Researcher: What surface does this minibinder cover on its target, a DUF7147 domain-containing protein from Bacillales?

The target sequence is: MIQRFIELGQGYGDLFELCELMKTNHNRIHHTFVFVSEKDGNKVASVAVALKPVGESKFMPIYICREGIPYNPEKQSKRFEIFENAVKERDQLLITLEVKHSSIYVDPTLYYQYLIGVLRLYHYIPYLH

The starting binder, 86 residues long, is: NSATGKSWELNLFKKGGNYYVEFIARDESAPIPTKETHAIRFKEESRAKTAYAFVYDLLTLIKDPSRLEEIKSQFLDFKDDVEASQ

In silico complex, binder last:
Amino acid sequence: MIQRFIELGQGYGDLFELCELMKTNHNRIHHTFVFVSEKDGNKVASVAVALKPVGESKFMPIYICREGIPYNPEKQSKRFEIFENAVKERDQLLITLEVKHSSIYVDPTLYYQYLIGVLRLYHYIPYLH
Amino acid sequence: NSATGKSWELNLFKKGGNYYVEFIARDESAPIPTKETHAIRFKEESRAKTAYAFVYDLLTLIKDPSRLEEIKSQFLDFKDDVEASQ
């Protein structure tokens, strides 16, 4: 099994692409996530969609828009609402996890391995060993 | 943790011009104690330090040291993912 994040970007166009991915791949949605982190006292969100492997493929892609969405549960941003509504339209549960912000450490490749480890810990994706 | 007979440690060290993040699992709960050692090799100190910090954060999310096999799985999976990317 290969479990890998695929980063889309931090803009509105990237978010719309993620929402279109959910629409096109509706029957393959494994889980949808919000990763909440904090930088300089401000909470931000990453939004992600994990897809089931296709056929004999041992590949689980996790598409992500990383840390570009302000997060405030009392008053969510329009970008957050766009993602949240797309999740609800596909009858999915949105899983919210608190995680470290990527800027704490300078290597984004290792940051995604950290996020994979968090998902394994909570059993949203399987351990490989 | 002496109460369960299971413990782990995570070390960062330099050897032969390379940098290592080393995981050691000890299980003294059975009649024959076991020790497993696993390491990730890095060419650059900054990558090794970053990996140490992220792995430490991951492993300490599992508060109960009796879950040693799950803690080991976290390290081994991280190691495999990092080595596949190098």

Modeller: It covers a helix and the loops around it. The target's helix offers Leu110, Tyr111, Tyr114, Gly117, Val118 and Leu121, along with the polar Gln113 and Arg120. Tyr105 and Asp107 precede it, and Tyr127, Leu128 and His129 form the tail beyond. The binder lays two helices across this patch. All structures and binding outcomes here are computed predictions, and none has been measured.

Researcher: Take glutamine 74 to tyrosine, in the binder's second helix. The glutamine rests against the target's Gly117 and Tyr127, hydrogen bonding to the glycine's backbone and to the tyrosine.

Modeller: This design ranks lower than the start, which remains the incumbent. Tyr74 keeps both neighbours and reaches the target's Leu121, but the hydrogen bonds go. A rigid ring may fit too awkwardly to repay that loss.

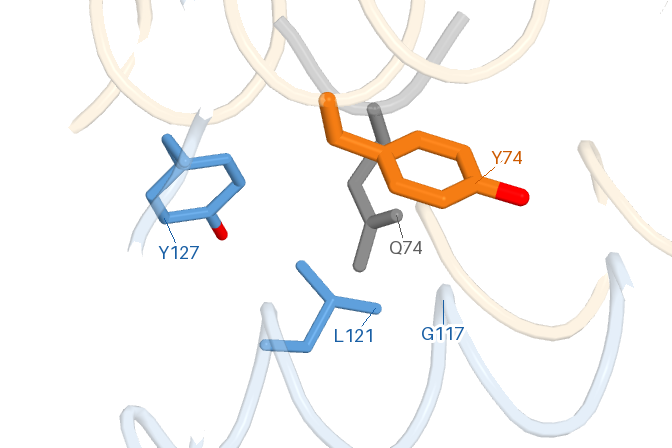
Glutamine 74 to tyrosine near Gly117, Leu121 and Tyr127, with the old side chain gray, the new one orange and target residues blue. Throughout, dashed lines are the polar contacts of just the one model drawn; the discussion ignores those that don't recur across predictions.

Researcher: What about phenylalanine 78 to tyrosine? That ring lies against the target's Leu110 and Gln113.

Modeller: The design is less likely to bind, by the model. Tyr78 hydrogen bonds to the backbone of Leu110 and sits against Gln113 and Tyr114, while the binder's Glu70 and Ser73 lose contacts with the target's tail. Accommodating the hydroxyl may shift the second helix.

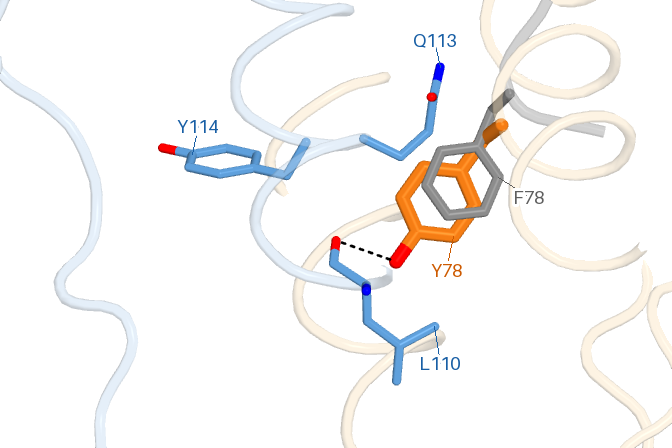
Phenylalanine 78 to tyrosine, beside the target's Leu110, Gln113 and Tyr114.

Researcher: And aspartate 77 to alanine? The aspartate forms a salt bridge with the target's Arg120 and hydrogen bonds to the backbone of Leu128 and His129.

Modeller: Predicted affinity decreases sharply, and the binder can no longer be placed reliably. Alanine offers neither charge nor hydrogen bond acceptors on its side chain, so it probably releases a link between the target's helix and tail.

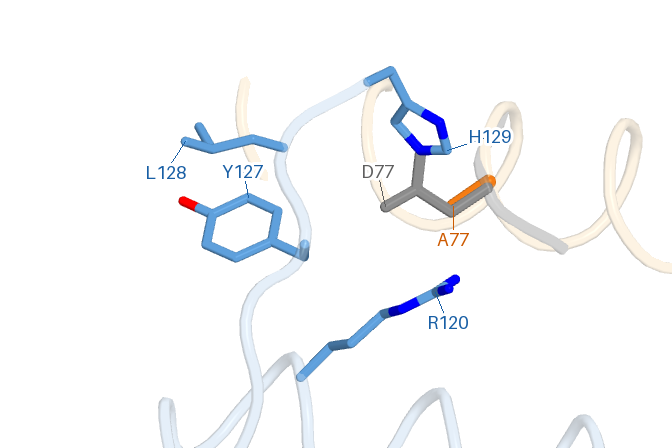
Aspartate 77 to alanine, with the target's Arg120, Tyr127, Leu128 and His129.

Researcher: In the binder's first helix, Asp57 only grazes the target's Lys100 and Tyr105. How does aspartate 57 to glutamine fare?

Modeller: It ranks higher and becomes the incumbent. Gln57 settles against Lys100, and the binder's Asp77 adds a hydrogen bond to the target's His129. Giving up a negative charge near lysine might seem costly, but the longer, neutral side chain perhaps reaches better and is easier to shield from water.

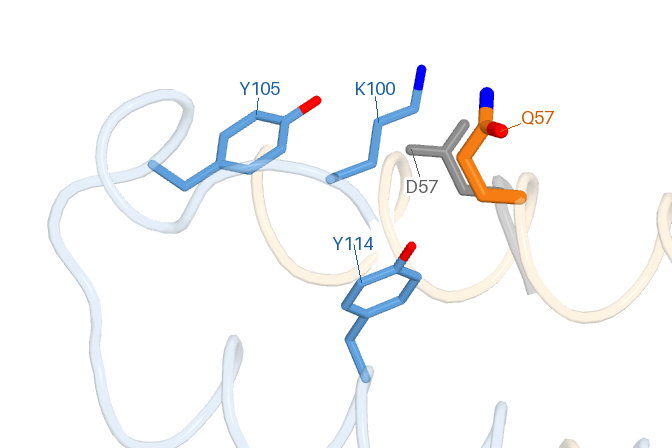
Aspartate 57 to glutamine, near the target's Lys100, Tyr105 and Tyr114.

Researcher: With that in place, consider glutamine 74 to leucine, again replacing the hydrogen bonds to the target's Gly117 and Tyr127.

Modeller: Predicted affinity increases, so the incumbent now carries Gln57 and Leu74. The leucine nestles against the target's Leu121 and Tyr127. A few contacts lapse elsewhere, including that between the binder's Leu58 and the target's Tyr114. Tyrosine also reached Leu121, so the advantage probably lies in leucine's compact, wholly nonpolar shape.

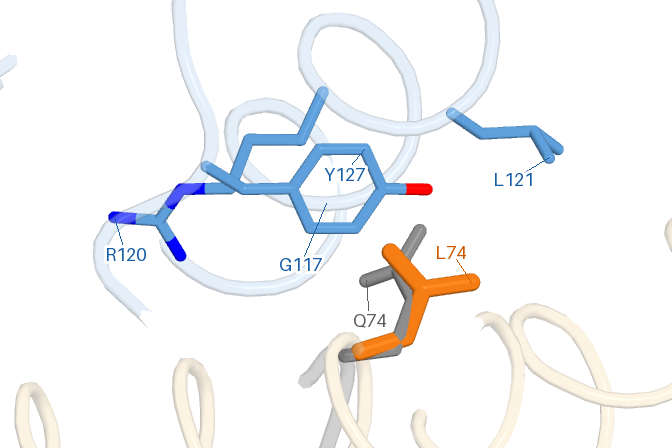
Glutamine 74 to leucine, among the target's Gly117, Arg120, Leu121 and Tyr127.

Researcher: The binder's Phe54 sits among the target's Tyr105, Leu110, Tyr111 and Tyr114. What follows from phenylalanine 54 to glutamate?

Modeller: The design ranks far lower, with no dependable arrangement of the complex. Burying a carboxylate among rings and a leucine would strip away its water without supplying a countercharge, which is the likely problem.

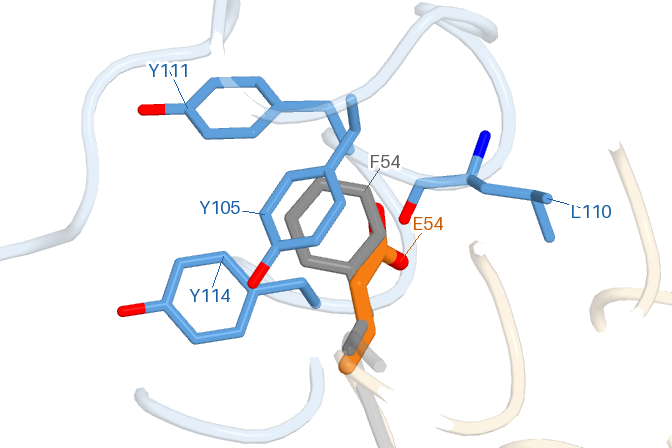
Phenylalanine 54 to glutamate, amid the target's Tyr105, Leu110, Tyr111 and Tyr114.

Researcher: How about arginine 67 to tryptophan? It lies in a binder loop and only brushes the target's Leu121.

Modeller: By the model, that is much less likely to bind. Trp67 finds no lasting contact with the target, and the contacts do not explain so large a drop. An effect on the binder's own loop is possible.

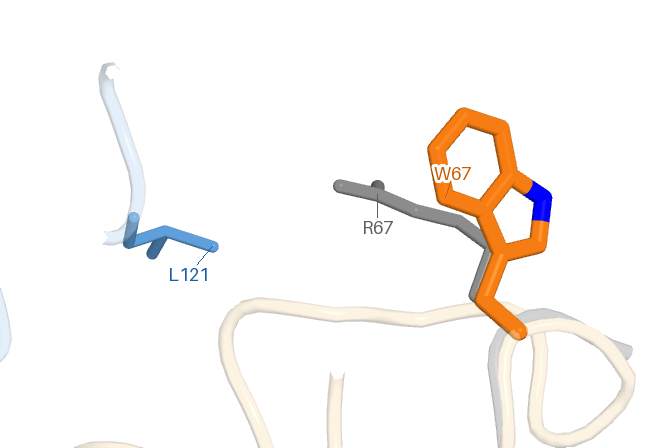
Arginine 67 to tryptophan, with the target's Leu121.

Researcher: Suppose the replacement is aspartate 77 to methionine, at the residue linking the target's Arg120 to the backbone of Leu128 and His129.

Modeller: Predicted affinity decreases. Met77 leans on Arg120 but has no salt bridge or bonds to the tail. The binder's first helix also loses contacts with the target's Tyr105 while gaining some with Lys100 and Tyr114. Methionine's bulk may preserve packing that alanine cannot, yet neither appears to substitute for the carboxylate.

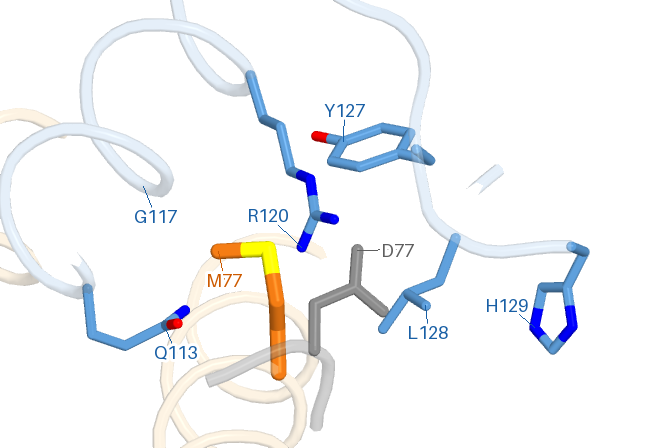
Aspartate 77 to methionine, near the target's Gln113, Gly117, Arg120 and tail residues Tyr127 to His129.

Researcher: The binder's Glu70 lies against the target's Tyr127 and hydrogen bonds to it. What does glutamate 70 to phenylalanine do?

Modeller: It ranks far below the incumbent, and the model settles on no trustworthy complex. Phenylalanine cannot keep that hydrogen bond, and its ring may crowd this edge of the site, though either reason is a guess without a firm structure.

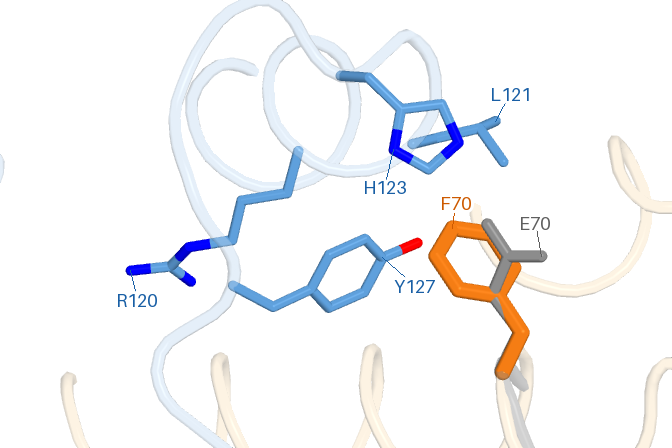
Glutamate 70 to phenylalanine, laid onto the earlier design's pose near the target's Arg120, Leu121, His123 and Tyr127.

Researcher: And phenylalanine 54 to leucine, in the cluster of the target's Tyr105, Leu110, Tyr111 and Tyr114?

Modeller: This design is more likely to bind, by the model, and Leu54 joins Gln57 and Leu74 in the incumbent. Leucine keeps the same partners, and the binder's Asp77 regains the extra hydrogen bond to His129 that lapsed with Leu74. The pocket evidently needs no aromatic ring, and a smaller branched side chain may seat more comfortably.

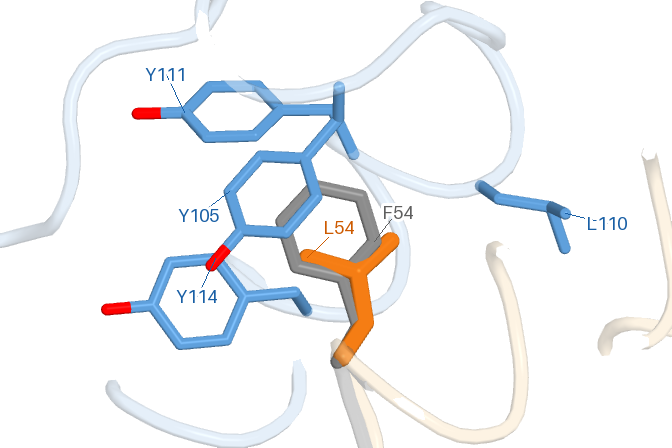
Phenylalanine 54 to leucine, surrounded by the target's Tyr105, Leu110, Tyr111 and Tyr114.

Researcher: One helical turn away, the binder's Thr50 touches the target's Tyr105 and Leu110. What about threonine 50 to valine?

Modeller: Predicted affinity is essentially unchanged, so threonine stays. Valine has nearly the same shape and meets the same residues, suggesting that the hydroxyl matters little.

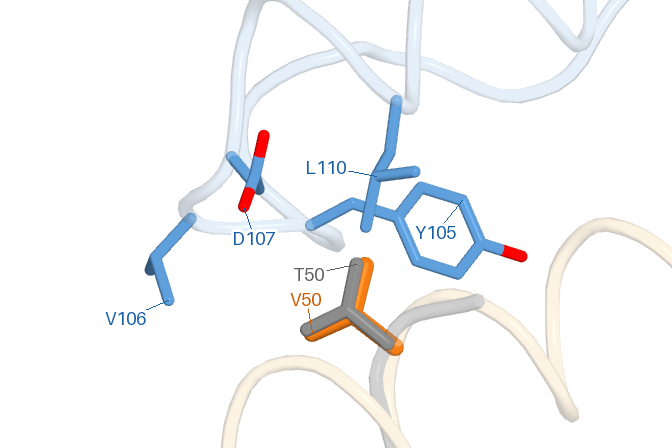
Threonine 50 to valine, beside the target's Tyr105, Val106, Asp107 and Leu110.

Researcher: Take leucine 58 to arginine. In the incumbent, this leucine covers the target's Gly117 and Val118.

Modeller: The design is far less likely to bind, by the model, and its position on the target becomes uncertain. Glycine lets a partner approach the helix closely, and a long, charged arginine probably finds neither room nor a compensating charge there.

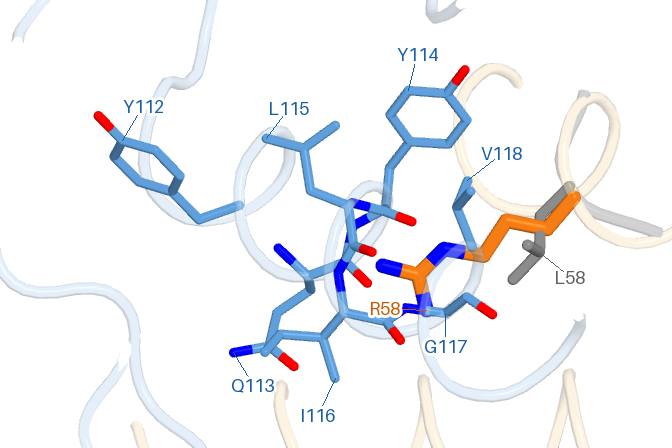
Leucine 58 to arginine, laid onto the earlier design's pose along the target's Tyr112 to Val118.

Researcher: The binder's Asp81 touches the target's Gln113 and forms a salt bridge with Arg120. How does aspartate 81 to arginine compare?

Modeller: It ranks about level, and the incumbent stands. Arg81 puts a positive charge near Arg120, but it hydrogen bonds to Gln113, including its backbone, and lies against the target's Ile116. The binder's Val82 and Leu61 gain contacts, while its Glu70, Ser73 and Leu74 lose some with the target's Tyr127. The gains and losses seem to cancel.

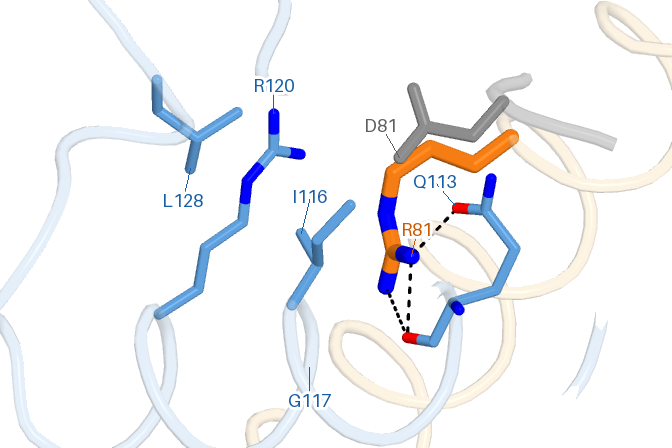
Aspartate 81 to arginine, near the target's Gln113, Ile116, Gly117, Arg120 and Leu128.

Researcher: And aspartate 81 to threonine, starting from those same contacts with Gln113 and Arg120?

Modeller: Predicted affinity decreases greatly. Thr81 hydrogen bonds to Gln113, but the salt bridge is gone, as is the extra bond from the binder's Asp77 to His129. Since arginine is tolerated, the salt bridge cannot be the whole explanation. Threonine may be too short to compensate as arginine does, and its branching is less suited to a helix.

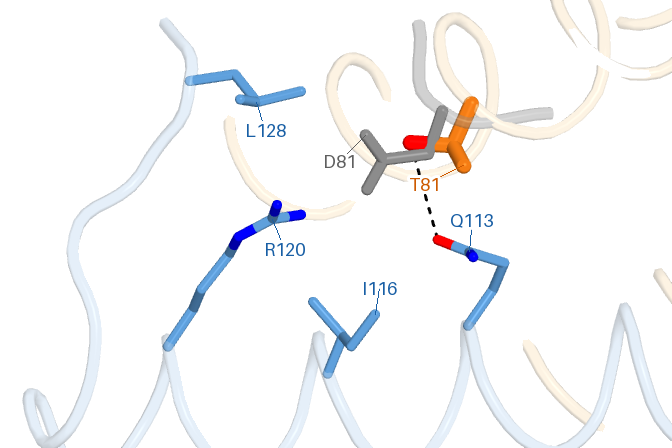
Aspartate 81 to threonine, with the target's Gln113, Ile116, Arg120 and Leu128.

Researcher: Ser46, in the binder's first helix, has no persistent contact with the target. What happens with serine 46 to asparagine?

Modeller: The ranking hardly moves, and serine is kept. Asparagine also stays clear of the target, so the interface probably does not sense this exchange of small polar residues.

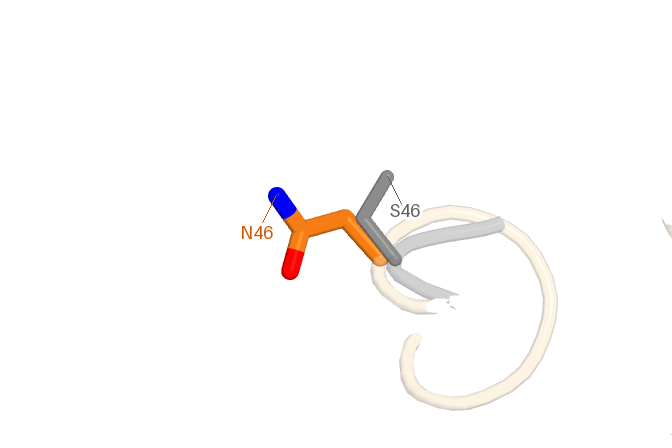
Serine 46 to asparagine, with no target residue close enough to be drawn.

Researcher: What of leucine 61 to alanine? That leucine rests on the target's Leu121.

Modeller: It ranks lower. Ala61 scarcely reaches Leu121, the binder's Leu54 loses the target's Tyr111, and the extra bond from Asp77 to His129 disappears. Shortening this side chain probably leaves a gap that loosens the fit more widely.

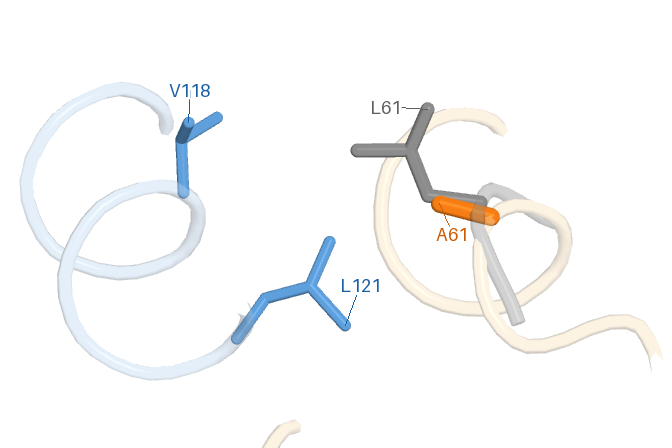
Leucine 61 to alanine, beside the target's Val118 and Leu121.

Researcher: Consider leucine 54 to methionine, where the leucine meets the target's Tyr105, Leu110, Tyr111 and Tyr114.

Modeller: Predicted affinity decreases steeply. Met54 loses Tyr111 while keeping the others, and the binder's Leu74 parts from the target's Leu121. New contacts elsewhere, including hydrogen bonds from the binder's Gln57 and Glu70 to the target's Tyr105 and His123, do not rescue it. Being nonpolar seems insufficient here, and a flexible, unbranched chain may fill the pocket less well than leucine or phenylalanine.

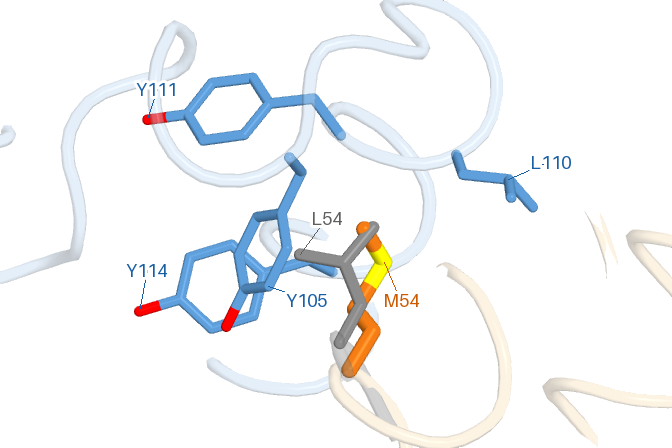
Leucine 54 to methionine, among the target's Tyr105, Leu110, Tyr111 and Tyr114.

Researcher: The binder's Asp80 touches and hydrogen bonds to the target's His129. What about aspartate 80 to serine?

Modeller: By the model, it is about as likely to bind, so aspartate remains. Ser80 only skims the target's Leu128 and His129. The lost bond appears dispensable, perhaps because water can replace it at this edge.

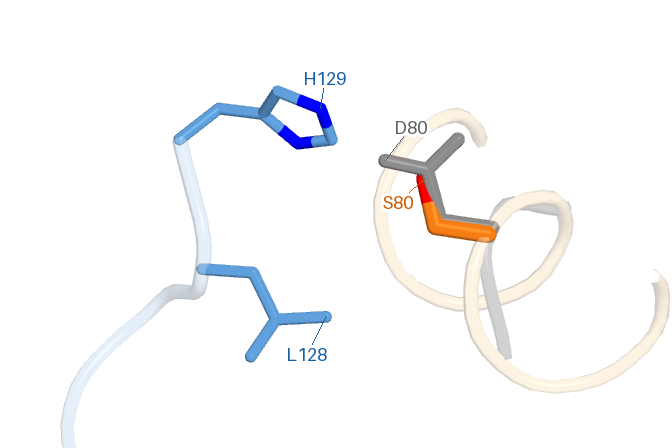
Aspartate 80 to serine, next to the target's Leu128 and His129.

Researcher: Which design is best overall?

Modeller: The one combining aspartate 57 to glutamine, glutamine 74 to leucine and phenylalanine 54 to leucine. It ranks far above the start, with a confidently predicted interface.

Its sequence is: NSATGKSWELNLFKKGGNYYVEFIARDESAPIPTKETHAIRFKEESRAKTAYALVYQLLTLIKDPSRLEEIKSLFLDFKDDVEASQ

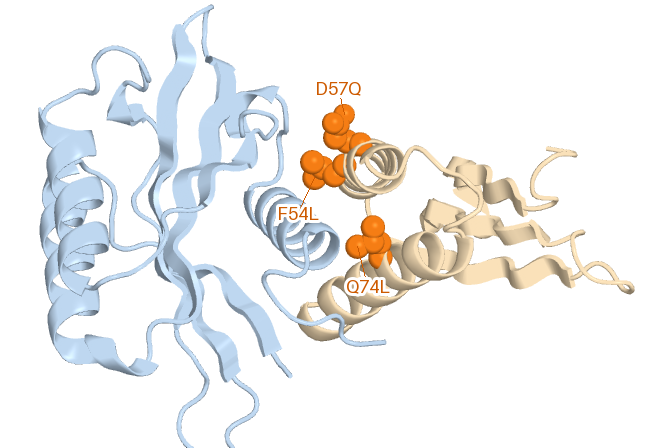
The whole final complex, with the target pale blue, the binder pale orange and side chains that differ from the start as orange spheres.

Researcher: So what does this target want from a binder?

Modeller: The predictions favor closely fitted nonpolar side chains along the target's helix. Leucine suits binder position 54 in the tyrosine-rich pocket, 58 over Gly117 and Val118, and 61 and 74 against Leu121. Phenylalanine is preferred to tyrosine at 78.

Around that core, they favor the binder's Asp77 joining the target's Arg120 to its tail, Glu70 beside Tyr127, and Gln57 against Lys100. Binder position 81 accepts aspartate or arginine, while 46, 50 and 80 tolerate the modest replacements tried. The binder's Arg47 keeps a salt bridge with the target's Asp107, though its importance is untested.

The predictions argue against charge at binder positions 54 and 58, methionine at 54, alanine at 61, threonine at 81, losing the carboxylate at 77, and aromatic rings at 67, 70 or 74. Side chain shape appears to matter more here than simply adding hydrogen bonds or nonpolar bulk.